# A nanobody against an acidic helical surface

A surface rich in glutamate and aspartate poses a chemical problem. Carboxylates are comfortable in water, and a binder that covers them has to make up for the hydrogen bonds they lose. When leucines, valines and isoleucines lie among them, it is hard to bury the greasy groups without also burying charge. This was the situation at a largely helical site on the target, a DUF3969 family protein from Bacillota.

Target sequence: MKLIIEIDNDTYLQSYLSILSIGVLECLEKKLISYDDAMNILYFPGIIDKFEEIFPDLGNALHLGTELEDVAELIPEKLAQSICEIRKLNSKSIKFDASKKQHVFYKLI

Starting nanobody sequence: QLQLVESGGGLVQAGGSMRLSCAASRNIATIQRGWHRQAPGKQRELVAKIERGKINRADSVKGRFTISRDNTKNTVYLQMNSLKVEDTAVYYCAADFLIIEEYYWGQGTQVTVSS

All structures and binding effects here were computed, and none was measured. A script chose the edits, and each mutant was made from the running best and compared with it. Numbering runs sequentially along each chain rather than following an antibody scheme. Edits always belong to the binder, whose binding loops are CDR1, CDR2 and CDR3.

## The CDR3 and CDR1 loops

The L98H+Y104F mutant, edited in CDR3, was predicted to bind about as well as the starting design. Neither molecule could be placed reliably on the target, so there were no contacts to compare. The starting design remained the running best.

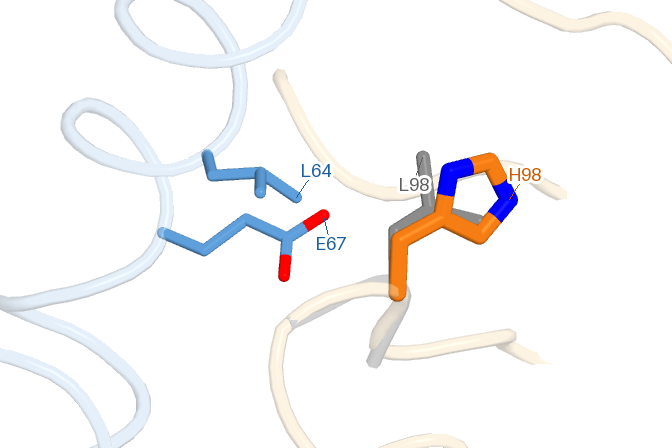
L98H is shown with target L64 and E67, with the old side chain in gray, the new one in orange and target residues in blue. Each close-up shows one of several predicted models, with close polar atoms joined by dashes; the discussion ignores those that don't recur across predictions.

For T30N in CDR1, the affinity prediction was a large improvement over the running best. With threonine the binder had lacked a clear pose, whereas with asparagine it settled into one, with N30 against target T66. The amide may have suited this polar spot, or removing a branched side chain may have let the loop change shape. That contact alone hardly explained the size of the gain. T30N was carried forward.

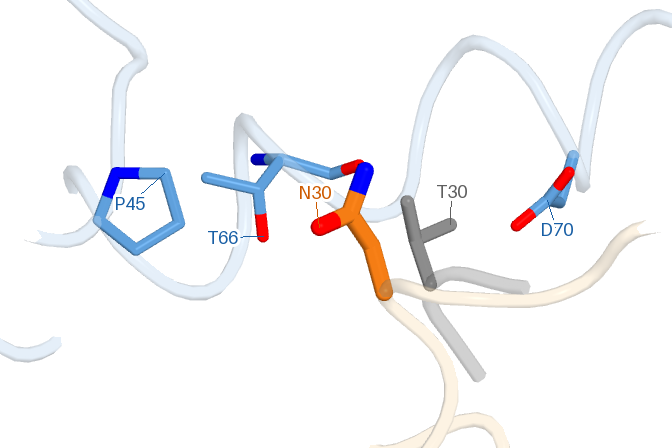
T30N is shown with target P45, T66 and D70.

The binder was next changed by I99L+I100E in CDR3, and what followed was a severe impairment of predicted binding. Binder I99 had nestled among target L64, E67, S82 and I86, with its backbone hydrogen bonded to E67, while binder I100 had rested on target K78. The mutant had no dependable pose. A glutamate might have paired with that lysine, but it also added negative charge near an acidic surface. Either edit could have been responsible.

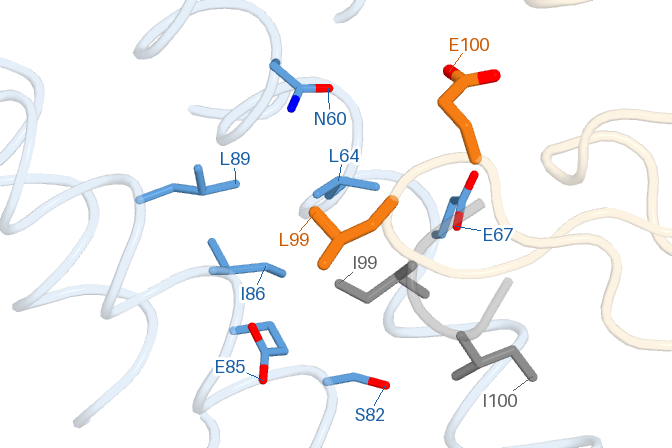
I99L+I100E is shown with target residues including L64, E67, S82 and I86.

Calculations indicated that R26Y+I100Q, in CDR1 and CDR3, strongly disfavored complex formation. Binder R26 had formed a salt bridge with target E73 and lain against target L74, and tyrosine could not supply that charge. Glutamine put a polar group where binder I100 had met target K78. No reliable complex emerged, and the two effects could not be separated.

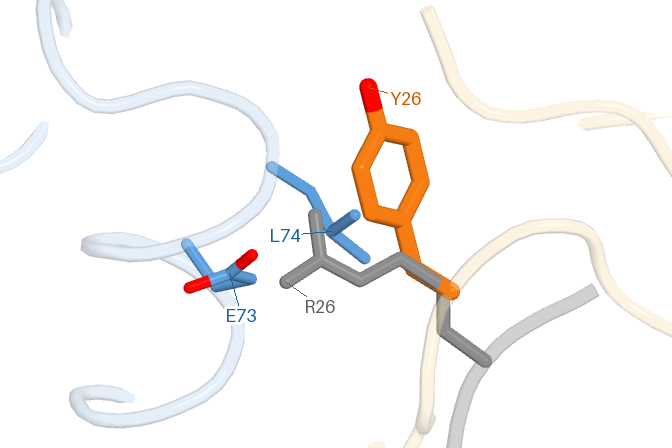
R26Y is shown with target E73 and L74.

## CDR2 and its neighboring loops

The I28Y+R52Q mutant was expected to bind far less tightly than the running best. Binder I28 in CDR1 had only grazed target D70 and L74, while R52 in CDR2 had hydrogen bonded to target N60 and leaned on target H63. With a bulky ring at one position and a shorter, neutral side chain at the other, the binder's placement became uncertain.

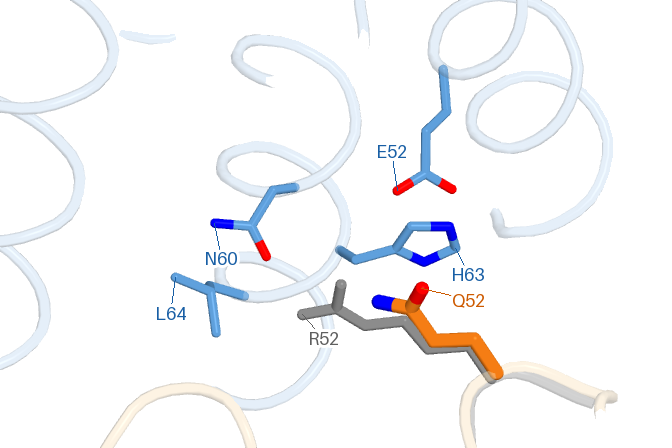
R52Q is shown with target E52, N60, H63 and L64, with the mutant laid onto the earlier design's pose.

For R52G alone, predicted affinity declined steeply from the running best. Glycine kept no steady contact where arginine had reached target N60 and H63, and a hydrogen bond from binder Q32 to target E67 also disappeared. This isolated edit suggested that the long, positive side chain had helped anchor CDR2, although glycine's flexibility may have added to the loss.

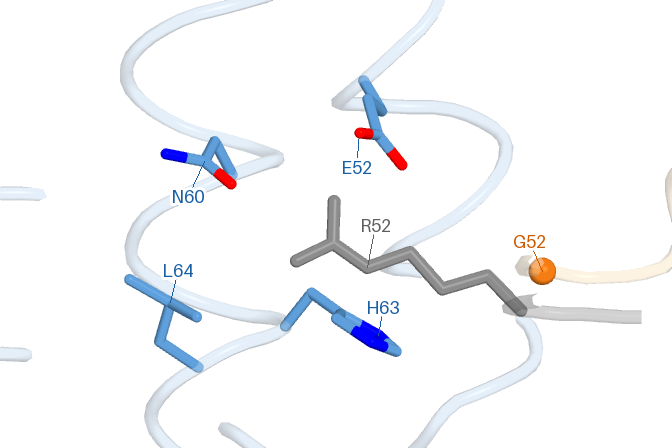
R52G is shown with target E52, N60, H63 and L64.

Changing the binder by R52S+F97I greatly impaired modelled binding. Serine merely brushed target H63. In CDR3, the F97 ring had covered target D70, V71 and I75, whereas isoleucine made only glancing contact with target E67, V71 and L74. Binder I100 picked up target I75, but the binder's Q32 hydrogen bond was lost. Both replacements were probably too small to fill the space vacated.

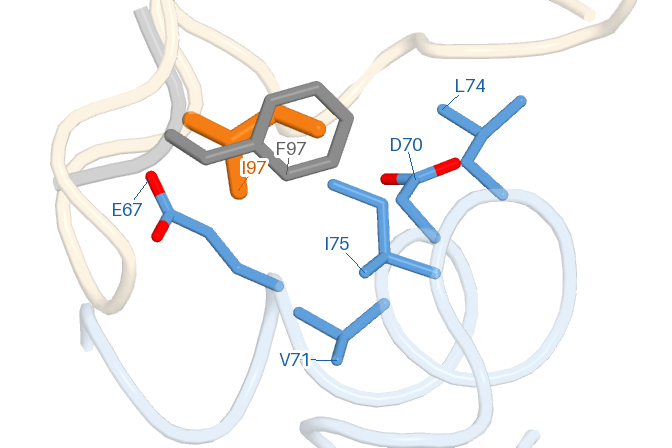
F97I is shown with target E67, D70, V71, L74 and I75.

In the calculations, I99D+I100H weighed heavily against complex formation. The isoleucines had engaged the target's L64 and I86 patch and its K78, respectively, and without them no convincing pose remained. Aspartate would plausibly be costly to bury among hydrophobic groups and beside target E67, though the histidine may also have contributed.

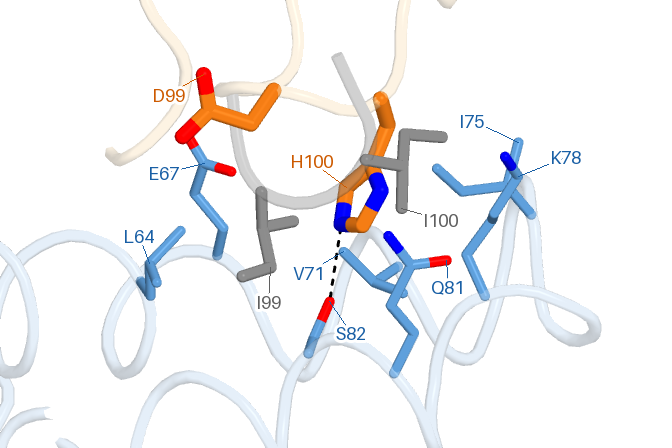
I99D+I100H is shown with target residues including L64, E67, K78 and S82.

As a pair, I28K+R52H was predicted to bind much less tightly than the running best. Lysine replaced a residue that had lightly touched target D70 and L74, and histidine replaced the arginine at target N60 and H63. The mutant could not be positioned with confidence. Being shorter and mostly neutral, histidine was probably a poor stand-in for arginine.

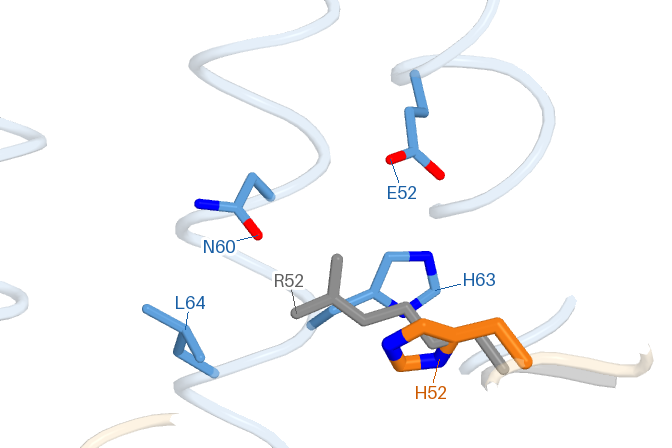
R52H is shown with target E52, N60, H63 and L64.

The affinity forecast for I28K by itself was also a large decline. Instead of skimming target D70 and L74, the new residue formed a salt bridge with target D36. Binder R26 gained another with target E69, and binder S25 hydrogen bonded to target E73. However, R26 left target L74, and binder I31 and Q32 lost their contacts with target E67. The binder appeared to have shifted, gaining charge pairs at the expense of its earlier fit.

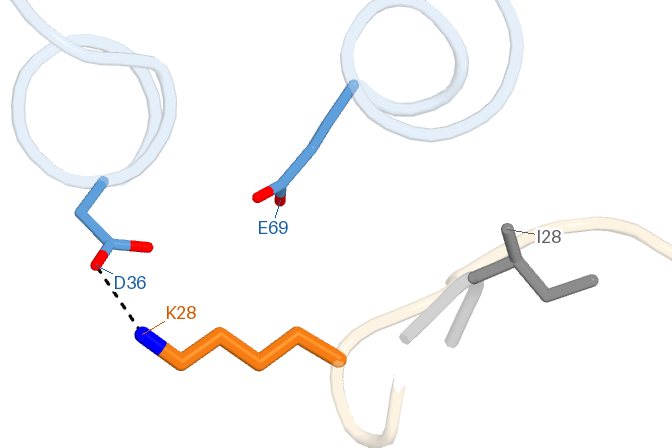
I28K is shown with target D36 and E69, with the old binder laid onto the new pose.

The binder was then changed by E51R+R52G, and the predicted result was enhanced binding. Binder E51 had made no lasting contact, but R51 formed a salt bridge with target E52, hydrogen bonded to target N60 and lay against target H63. It thus took over the role of binder R52, whose glycine replacement only grazed target D49 and H63.

Nearby, the binder's G53 backbone bonded to target D49, and its K54 paired with target E52. Binder F97 traded target I75 for L74, and the binder's Q32 hydrogen bond was lost. Since R52G alone had fared so poorly, E51R evidently rescued it, perhaps by restoring the arginine while removing a negative charge. Both edits joined T30N in the running best.

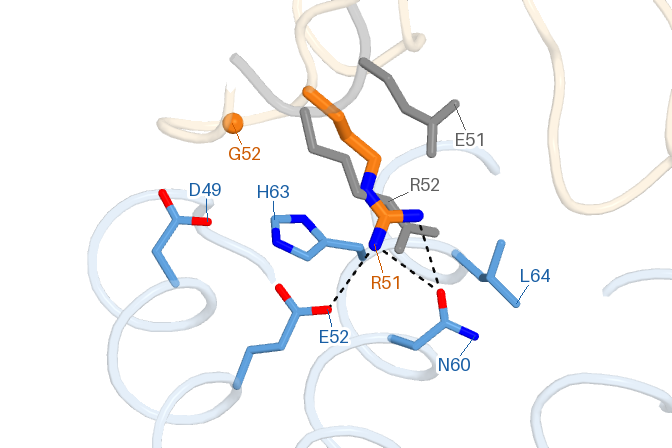
E51R+R52G is shown with target D49, E52, N60, H63 and L64.

## Around target E67 and H63

Calculations indicated that F97T+I100E strongly disfavored the complex. Binder F97 had been resting on target D70 and L74, and binder I100 on target I75 and K78. The mutant lacked a trustworthy pose, plausibly because a small polar residue and an acid could not replace that hydrophobic cover.

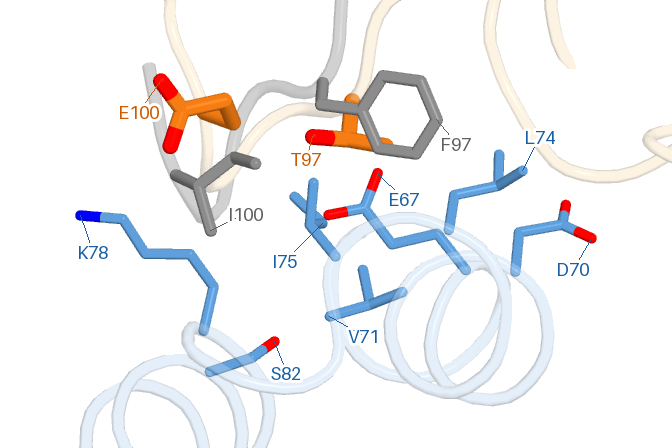
F97T+I100E is shown with target residues including D70, L74, I75 and K78.

The I31L+I99V mutant was expected to bind more tightly than the running best. In CDR1, L31 lay against target E67 and D70, as isoleucine had. Binder V99 kept the contacts with target L64, E67, S82 and I86, including the backbone hydrogen bond. Elsewhere, binder N30 gained a hydrogen bond to the backbone of target T66, and binder F97 regained target I75, although binder R51 lost its salt bridge. Small changes in shape may have seated the loops better, but neither edit could be credited alone. Both were carried forward.

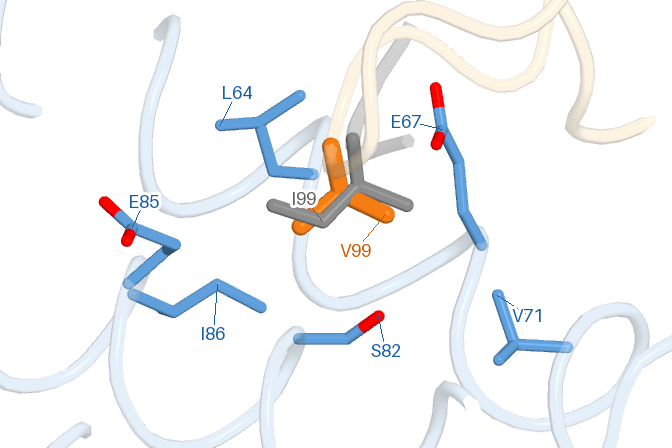
I99V is shown with target residues including L64, E67, S82 and I86.

For R51Q+V99L, computed affinity fell far below the running best. Glutamine lost the arginine's hydrogen bonds to target N60 and scarcely reached target H63. Leucine touched target L64, S82 and E85, but gave up valine's contact with target I86 and its backbone bond to target E67. New contacts from binder L2, F97 and E102 did not compensate. Leucine branches farther from the backbone than valine or isoleucine and may have fitted less well, though it was never tried alone.

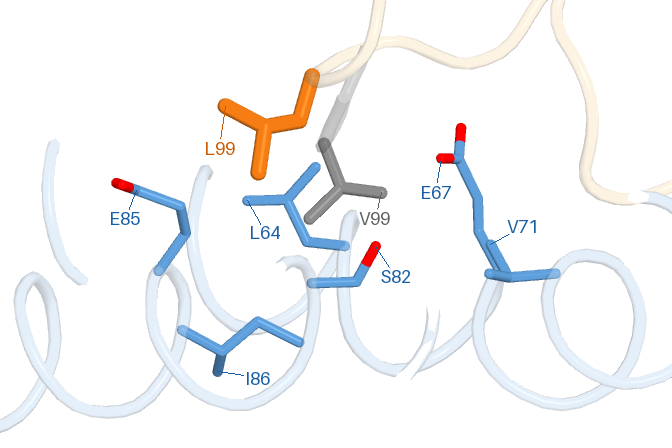
V99L is shown with target residues including L64, E67, E85 and I86.

Changing the binder by N30F had no net effect on predicted binding. The ring stayed against target T66 and extended to target M39 and P45, while binder L2 gained target L74. The asparagine's hydrogen bond to the target backbone was gone, so added packing may have roughly balanced a lost polar contact. The running best kept N30.

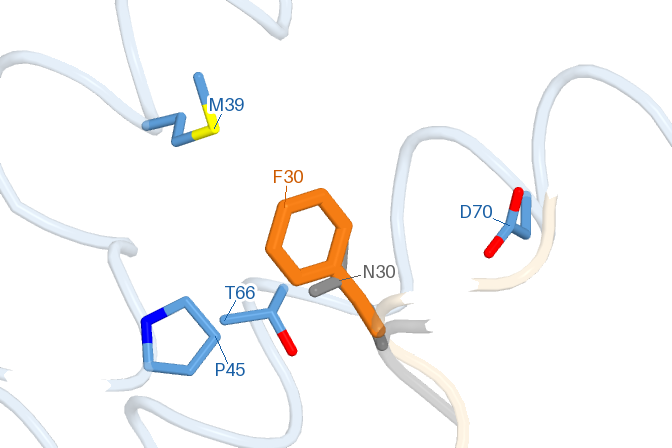
N30F is shown with target M39, P45, T66 and D70.

According to the calculations, R51Y+L98K disfavored complex formation. Tyrosine preserved the contact with target H63 but not the hydrogen bonds to target N60. In CDR3, lysine retained leucine's backbone bond to target E67 and added contact with target L64. The missing hydrogen bonds were the more visible explanation, though the edits were not separated. Neither was kept.

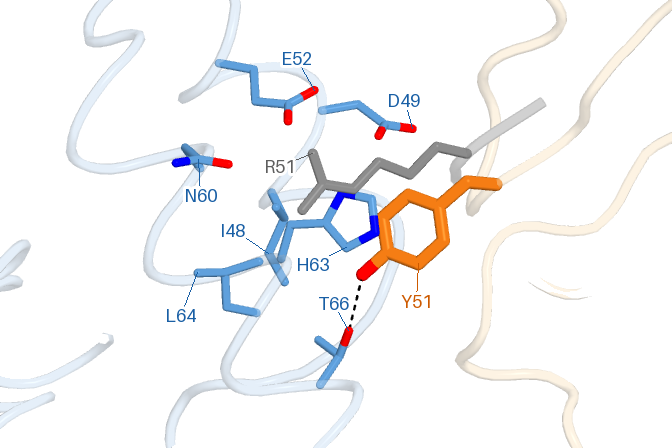
R51Y is shown with target residues including D49, E52, N60 and H63.

The F97W+V99N mutant was predicted to bind far less tightly than the running best. Binder F97 had spanned target D70, V71, L74 and I75, and binder V99 had sat against target L64, E67, S82 and I86. No well-defined pose survived. Tryptophan may have been too large, asparagine too polar, or both.

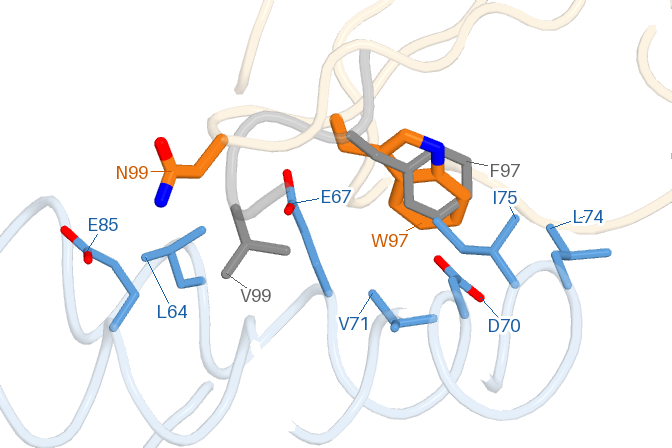
F97W+V99N is shown with target residues including L64, E67, V71, L74 and I75.

## The interface as a whole

The best design overall carried T30N+I31L+E51R+R52G+I99V. It had a confidently modelled interface and was predicted to bind far better than the starting nanobody.

Final sequence: QLQLVESGGGLVQAGGSMRLSCAASRNIANLQRGWHRQAPGKQRELVAKIRGGKINRADSVKGRFTISRDNTKNTVYLQMNSLKVEDTAVYYCAADFLVIEEYYWGQGTQVTVSS

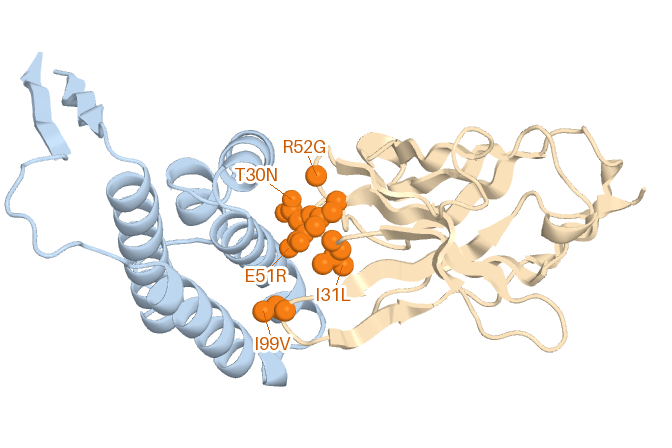
The final complex is shown with the target in pale blue, the binder in pale orange and the side chains that differ from the start as orange spheres.

The predictions favored a hydrophobic CDR3. Phenylalanine at binder position 97 covered target V71, L74 and I75, valine or isoleucine at 99 fitted against target L64 and I86, and isoleucine at 100 met target K78. Binder Y104 also rested on target I75. The backbone at binder positions 98 and 99 supplied hydrogen bonds to target E67, the acid amid this packing.

Around that center, the predictions favored positive charges and hydrogen bond donors. Binder R26 paired with target D70 and E73. A CDR2 arginine reached target N60 and H63, and did best at position 51 with glycine at 52, where the binder's G53 backbone met target D49. Asparagine and phenylalanine served about equally at binder position 30 beside target T66, and leucine at 31 lay over target E67 and D70.

The predictions argued against removing the CDR2 arginine without a replacement, and against lysine at binder position 28 despite its salt bridge. They also disfavored every mutant with polar or acidic residues at 97, 99 or 100, or with leucine at 99, although those edits always came in pairs. Even on this acidic target, positive charge appeared to help only where it fitted with the existing packing.